# Nanobody substitutions against a Scalindua hemerythrin-like protein

Target, a hemerythrin-like domain-containing protein from Scalindua (possibly a single domain): MSILIDQLTKEHSDIFAELNEADNLSIITEEGQNRLFSTKADLLVHLHNEDENLYPVLRKEAENNKHLESVLKSFSSEMESITESTMKFFERYSNGVIDSKYVESFQIILSALSERMKKEESVLFVEYEKINQ

Starting nanobody, numbered sequentially along the chain: QVKLEESGGGSVQAGGSLRLSCAASGHIDSNSVMGWFRQVPGKEREGVARIVTALGLTWYADSVRDRFTISQDNAKNTVYLQMNSLKLEDTAIYYCTLPKYIPGGKFGEPDVWGQGTQVTVSS

All structures and binding outcomes here are predictions, with no measurements behind them.

## Step 1: Val52Leu

My read on Val52Leu is a predicted gain in affinity. In CDR2, valine only grazes target Leu44, while the longer leucine rests against it, plausibly filling a hydrophobic gap.

Binder Asn31 and the Thr58 backbone gain hydrogen bonds to target Lys40 and His48, respectively. Binder Asp29 loses its bond to target Ser94 and approaches the like-charged Glu91, while binder Leu55 and Tyr101 lose packing on target Val45 and Leu44, respectively. Leu52 enters the baseline, the best design so far.

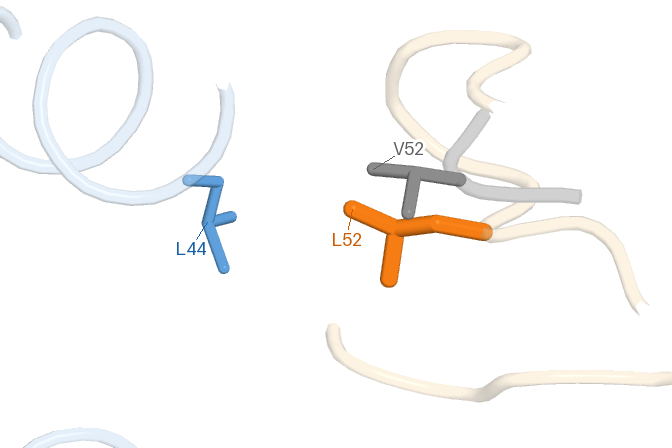
Val52Leu beside target Leu44, with the old side chain gray, the new one orange and target residues blue. Only one of the repeated predictions is pictured each time, with dashes for its possible hydrogen bonds; some don't hold up in repeat predictions, and the text doesn't count them.

## Step 2: Lys106Glu

Versus the baseline, Lys106Glu is predicted to be a much weaker binder. This CDR3 lysine only brushes target Arg59 and Ser76, yet the variant has no reliable binding pose. Glutamate might seem to suit a nearby arginine, so the contacts leave the loss unexplained. Lysine stays.

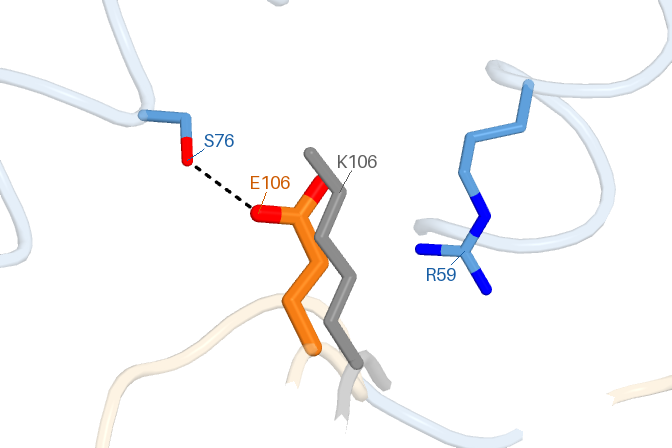
Lys106Glu with target Arg59 and Ser76.

## Step 3: Asp29Tyr

Next to the baseline, Asp29Tyr is expected to bind far worse. Replacing this CDR1 aspartate removes a like-charge pairing with target Glu91, but the model cannot place the variant with confidence. The ring may be too bulky, or aspartate may help shape the loop. Asp29 stays.

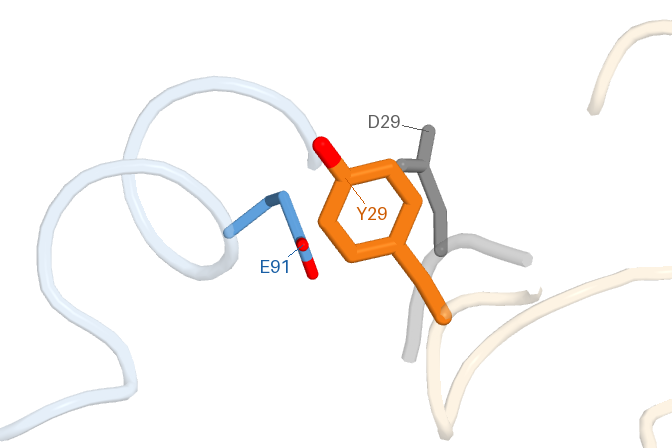
Asp29Tyr laid onto the baseline pose, near target Glu91.

## Step 4: Leu55Glu + Lys106Glu

Under Leu55Glu + Lys106Glu, predicted affinity falls sharply. CDR2 Leu55 covers target Ala41 and Leu44, a nonpolar patch ill suited to a charge, and the variant has no dependable pose. Lys106Glu did as much alone, so the effect of Leu55Glu cannot be separated. Neither is kept.

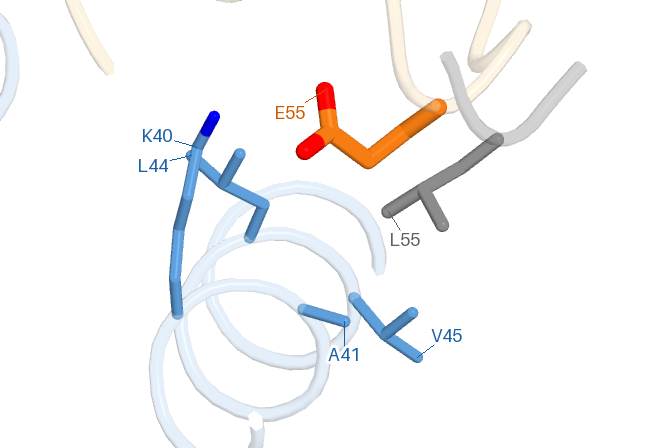
Leu55Glu with target Lys40, Ala41, Leu44 and Val45.

## Step 5: Pro99Gly + Lys106Glu

I read Pro99Gly + Lys106Glu as a gain in predicted affinity. Neither proline nor glycine at CDR3 position 99 holds a steady target contact. Glu106 now lies against target Arg59, which lysine scarcely reached. Binder Asn31 gains packing on target Met87, and binder Tyr101 regains target Leu44.

Comparison with step 2 shows that Gly99 changes how Glu106 fares, perhaps by freeing the backbone so the loop can settle. Pro99Gly is not tested alone. Both substitutions join the baseline.

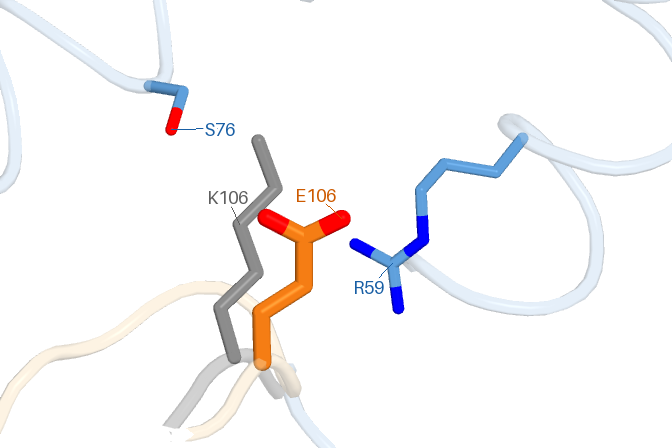
Lys106Glu with target Arg59 and Ser76.

## Step 6: Gly105Leu

Against the baseline, Gly105Leu is the weaker binder in the model. The backbone of this CDR3 glycine hydrogen-bonds to target Asp51; leucine loses that bond and just skims target Ser76.

Binder Tyr101 and Pro103 gain contacts around target Leu47, and Tyr101 packs against target Asp51 but leaves Thr83. Binder Asn31 loses its hydrogen bonds to target Lys40 and the Met87 backbone. A side chain here seems to displace the loop, and glycine stays.

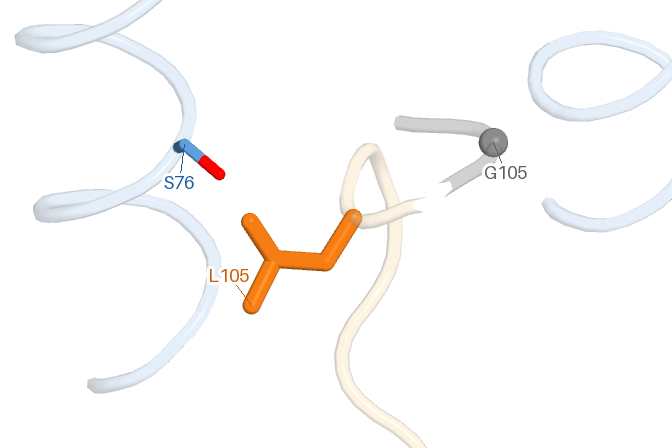
Gly105Leu near target Ser76, with the old binder laid onto the new pose.

## Step 7: Ile102Lys + Gly105Gln

The Ile102Lys + Gly105Gln variant is predicted to bind far worse than the baseline. CDR3 Ile102 rests on target Glu80, whereas lysine hardly reaches it despite the opposite charge. Gln105 hydrogen-bonds to Glu80 but gives up the backbone bond to target Asp51.

The Asn31 bonds and Tyr101 packing lost in step 6 disappear again. Either substitution could contribute, and both are dropped.

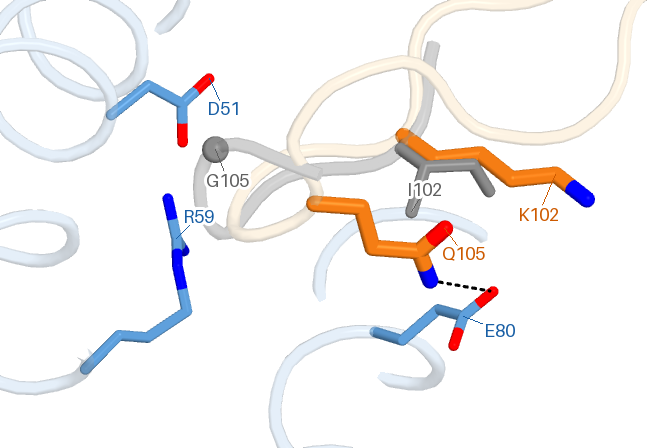
Ile102Lys + Gly105Gln with target Asp51, Arg59 and Glu80.

## Step 8: Asn31Asp + Gly105Val

With Asn31Asp + Gly105Val, computed affinity goes down. In CDR1, Asp31 still touches target Met87 but loses the hydrogen bonds to its backbone and to target Lys40. Val105 trades the target Asp51 bond for faint contact with Arg59 and Ser76, and binder Tyr101 again leaves target Thr83.

Gly105Leu also broke the Asn31 bonds, so aspartate cannot be singled out. The baseline stands.

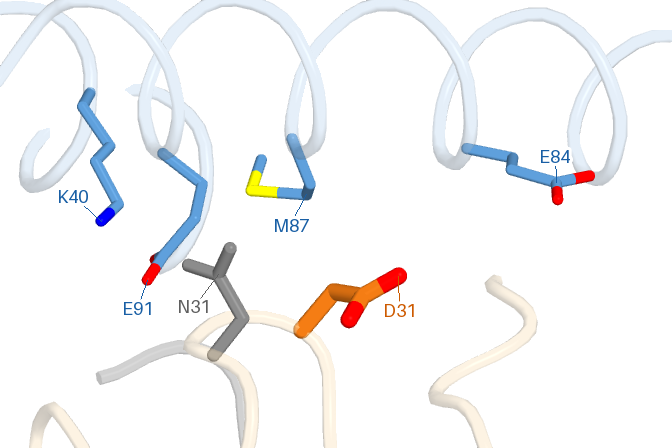
Asn31Asp with target Lys40, Glu84, Met87 and Glu91.

## Step 9: Tyr101Val

My read on Tyr101Val is a large predicted loss in affinity. This CDR3 tyrosine lies across target Leu44, Leu47 and Thr83 and hydrogen-bonds to Asp51. Valine is probably too short for either role, and no convincing pose emerges. Tyrosine stays.

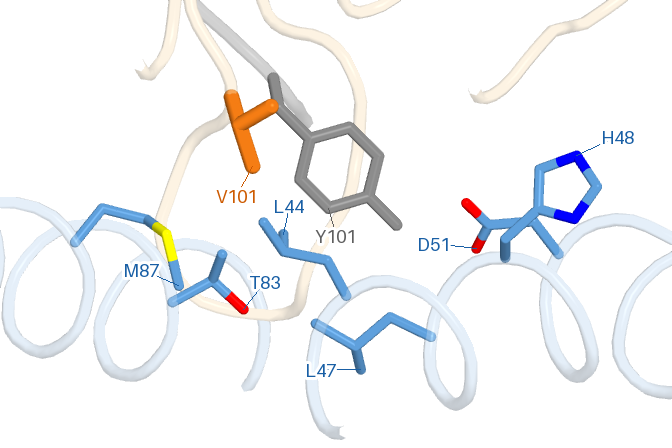
Tyr101Val laid onto the baseline pose, with target Leu44, Leu47, Asp51 and Thr83.

## Step 10: Lys100Arg

Versus the baseline, Lys100Arg is predicted to be about as good a binder. CDR3 Lys100 forms a salt bridge with target Glu84, while arginine keeps the charge but makes only marginal contact. That particular bridge appears dispensable. With nothing gained, lysine stays.

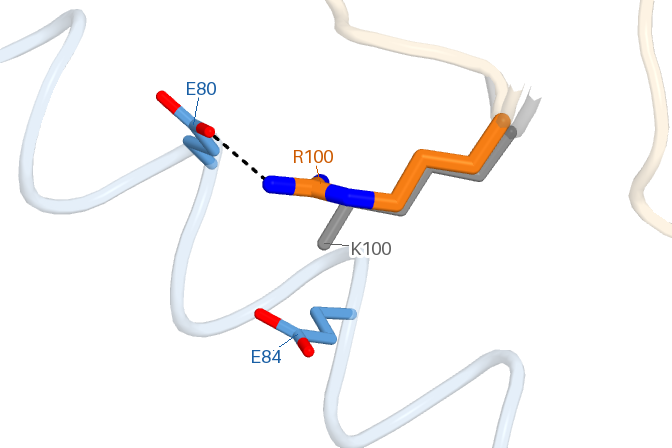
Lys100Arg with target Glu80 and Glu84.

## Step 11: Glu106Gln

Next to the baseline, Glu106Gln is expected to bind about equally well. Glutamine sits against target Arg59 as glutamate does, suggesting that the contact depends more on shape than on negative charge. Glu106 is retained.

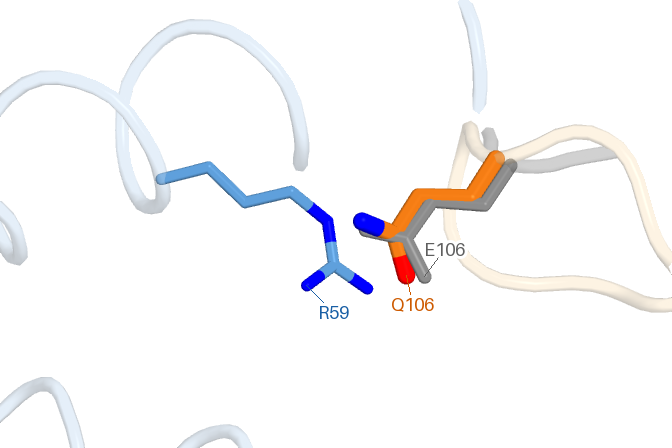
Glu106Gln beside target Arg59.

## Step 12: Pro103Leu

Under Pro103Leu, predicted affinity drops steeply. This CDR3 proline nestles against target Met79, Glu80 and Thr83, and the leucine variant has no well-defined pose. Hydrophobicity alone seems insufficient; proline's compact ring and backbone restraint may both matter. Proline stays.

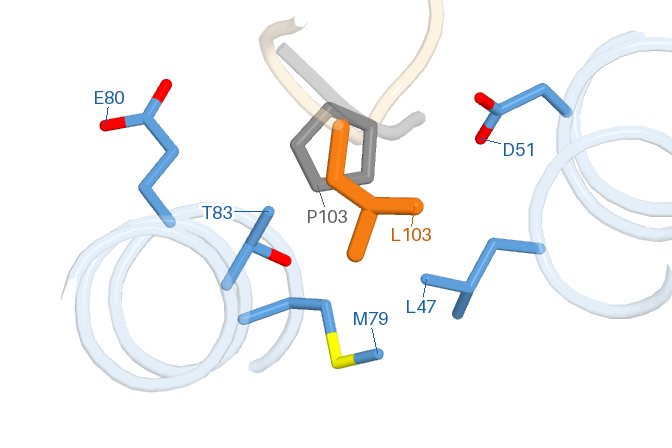
Pro103Leu with target Leu47, Asp51, Met79, Glu80 and Thr83.

## Step 13: Pro103Trp

I read Pro103Trp as a large loss in predicted affinity. Tryptophan keeps contact with target Met79 and Thr83, leaves Glu80, and reaches Leu47, Tyr55 and Ser76. That wider footprint does not explain the loss, which may come from giving up proline's hold on the loop. The baseline is unchanged.

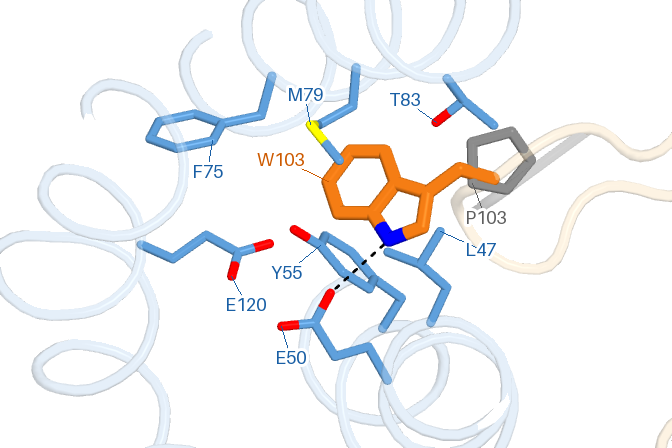
Pro103Trp with target Leu47, Tyr55, Met79 and Thr83.

## Step 14: Tyr101Phe

Compared with the baseline, Tyr101Phe is the weaker predicted binder. Phenylalanine preserves the packing on target Leu44, Leu47 and Thr83 but lacks the hydroxyl that bonds to Asp51. The loss is milder than with valine, suggesting that ring and hydroxyl each contribute. Tyrosine is kept.

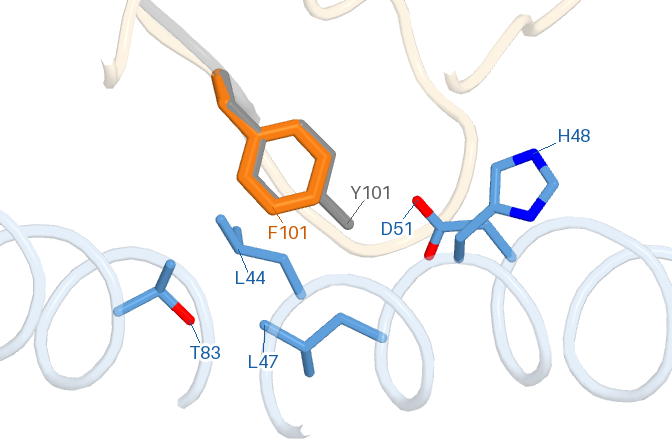
Tyr101Phe with target Leu44, Leu47, Asp51 and Thr83.

## Step 15: Tyr101Asn

In the model, Tyr101Asn binds far worse than the baseline. Its placement on the target is uncertain. Asparagine can donate hydrogen bonds, but probably lacks the reach to meet target Asp51 and the nonpolar surface to cover Leu44 and Leu47. It is discarded.

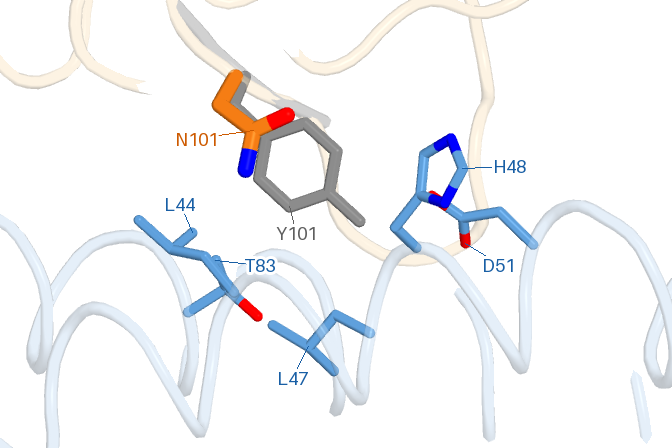
Tyr101Asn laid onto the baseline pose, with target Leu44, Leu47, Asp51 and Thr83.

## Step 16: Gly105Glu

Under Gly105Glu, predicted affinity declines. Glutamate only grazes target Arg59 and Ser76, and the backbone bond to target Asp51 disappears. The binder's Asn31 bonds and Tyr101 packing on target Thr83 are lost too. Acidic and hydrophobic replacements behave alike, pointing to a need for no side chain at all. Glycine stays.

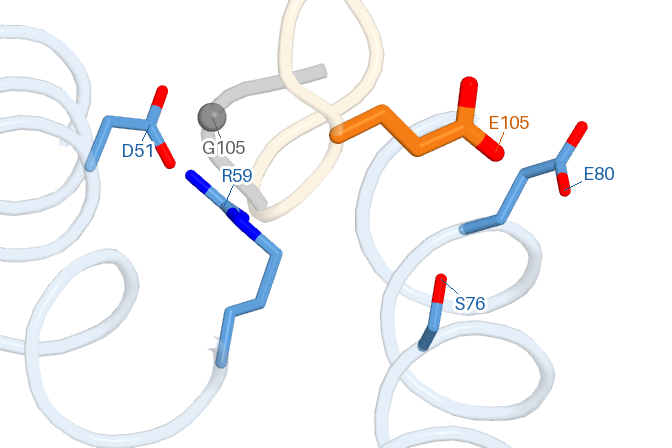
Gly105Glu with target Asp51, Arg59, Ser76 and Glu80.

## Step 17: Pro103Tyr

My read on Pro103Tyr is a steep predicted loss in affinity. Tyrosine retains proline's partners, adds packing on target Leu47 and Tyr55, and hydrogen-bonds to target Glu50, Tyr55 and Glu120. Binder Trp59 gains contact with target Glu52, but in CDR1, Ser30 loses its bond to target Glu91 and Asn31 its packing on target Met87.

As with tryptophan, extra contacts apparently cannot replace proline's shape. Pro103 remains.

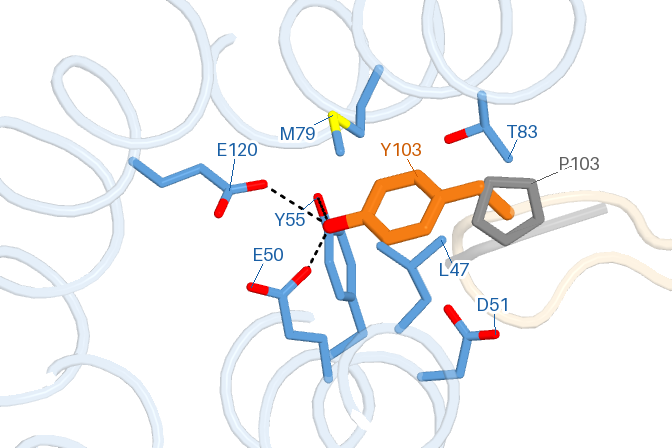
Pro103Tyr with target Leu47, Glu50, Tyr55, Met79, Thr83 and Glu120.

## Step 18: Tyr101Asp + Gly104Thr

Versus the baseline, Tyr101Asp + Gly104Thr is predicted to be a far weaker binder. Asp101 holds no steady target contact. Thr104 leans on target Glu80, giving up glycine's backbone bonds to target Asp51 and Arg59.

The nanobody shifts: its Ser30 loses bonds to target Lys40 and Glu91, while its Tyr60, Asp62 and Arg65 newly meet target Glu52, Arg59 and Pro56, respectively. Losing tyrosine could suffice, but the effects are not separated. Neither substitution is kept.

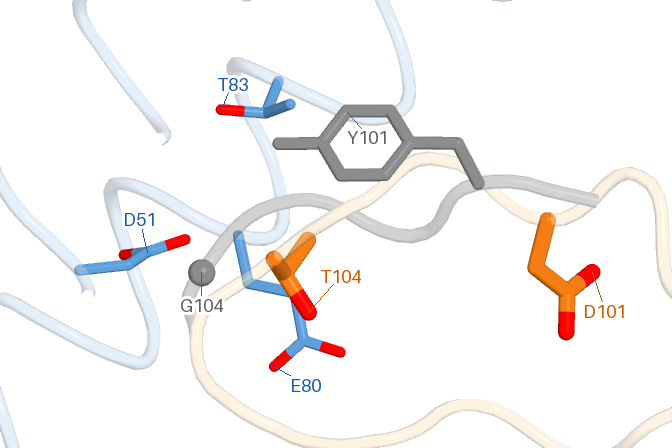
Tyr101Asp + Gly104Thr with target Asp51, Glu80 and Thr83, the old binder laid onto the new pose.

## The best design

The step 5 design, Val52Leu + Pro99Gly + Lys106Glu, is the best overall. It has a confidently modelled interface and is predicted to bind far better than the start.

Final sequence: QVKLEESGGGSVQAGGSLRLSCAASGHIDSNSVMGWFRQVPGKEREGVARILTALGLTWYADSVRDRFTISQDNAKNTVYLQMNSLKLEDTAIYYCTLGKYIPGGEFGEPDVWGQGTQVTVSS

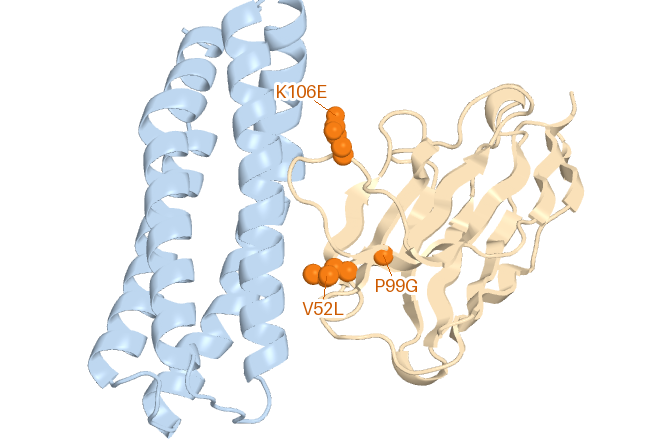
The final complex, with the target pale blue, the binder pale orange, and Val52Leu, Pro99Gly and Lys106Glu as orange spheres.

## What this target wants

The predictions favor nonpolar cover for the helical patch at target Ala41, Leu44, Val45 and Leu47. Binder Leu52, Leu55 and Leu57 share that job with Tyr101, which appears to need both its ring and its hydroxyl.

They also favor polar partners around target Asp51: binder Arg50, Trp59, Tyr101 and the Gly104 and Gly105 backbones. Compact Pro103 suits target Met79, Glu80 and Thr83, and Gly99 accommodates Glu106. At the edges, binder Ser30 and Asn31 bond to target Lys40, and framework Arg65 pairs with target Glu52. Position 100 tolerates lysine or arginine, and position 106, alongside Gly99, glutamate or glutamine.

The predictions disfavor small replacements for binder Tyr101, bulky ones for Pro103, a side chain at 105, tyrosine at 29, and Glu106 while Pro99 remains. In these models, preserving CDR3's fit seems to matter more than adding contacts or matching charges.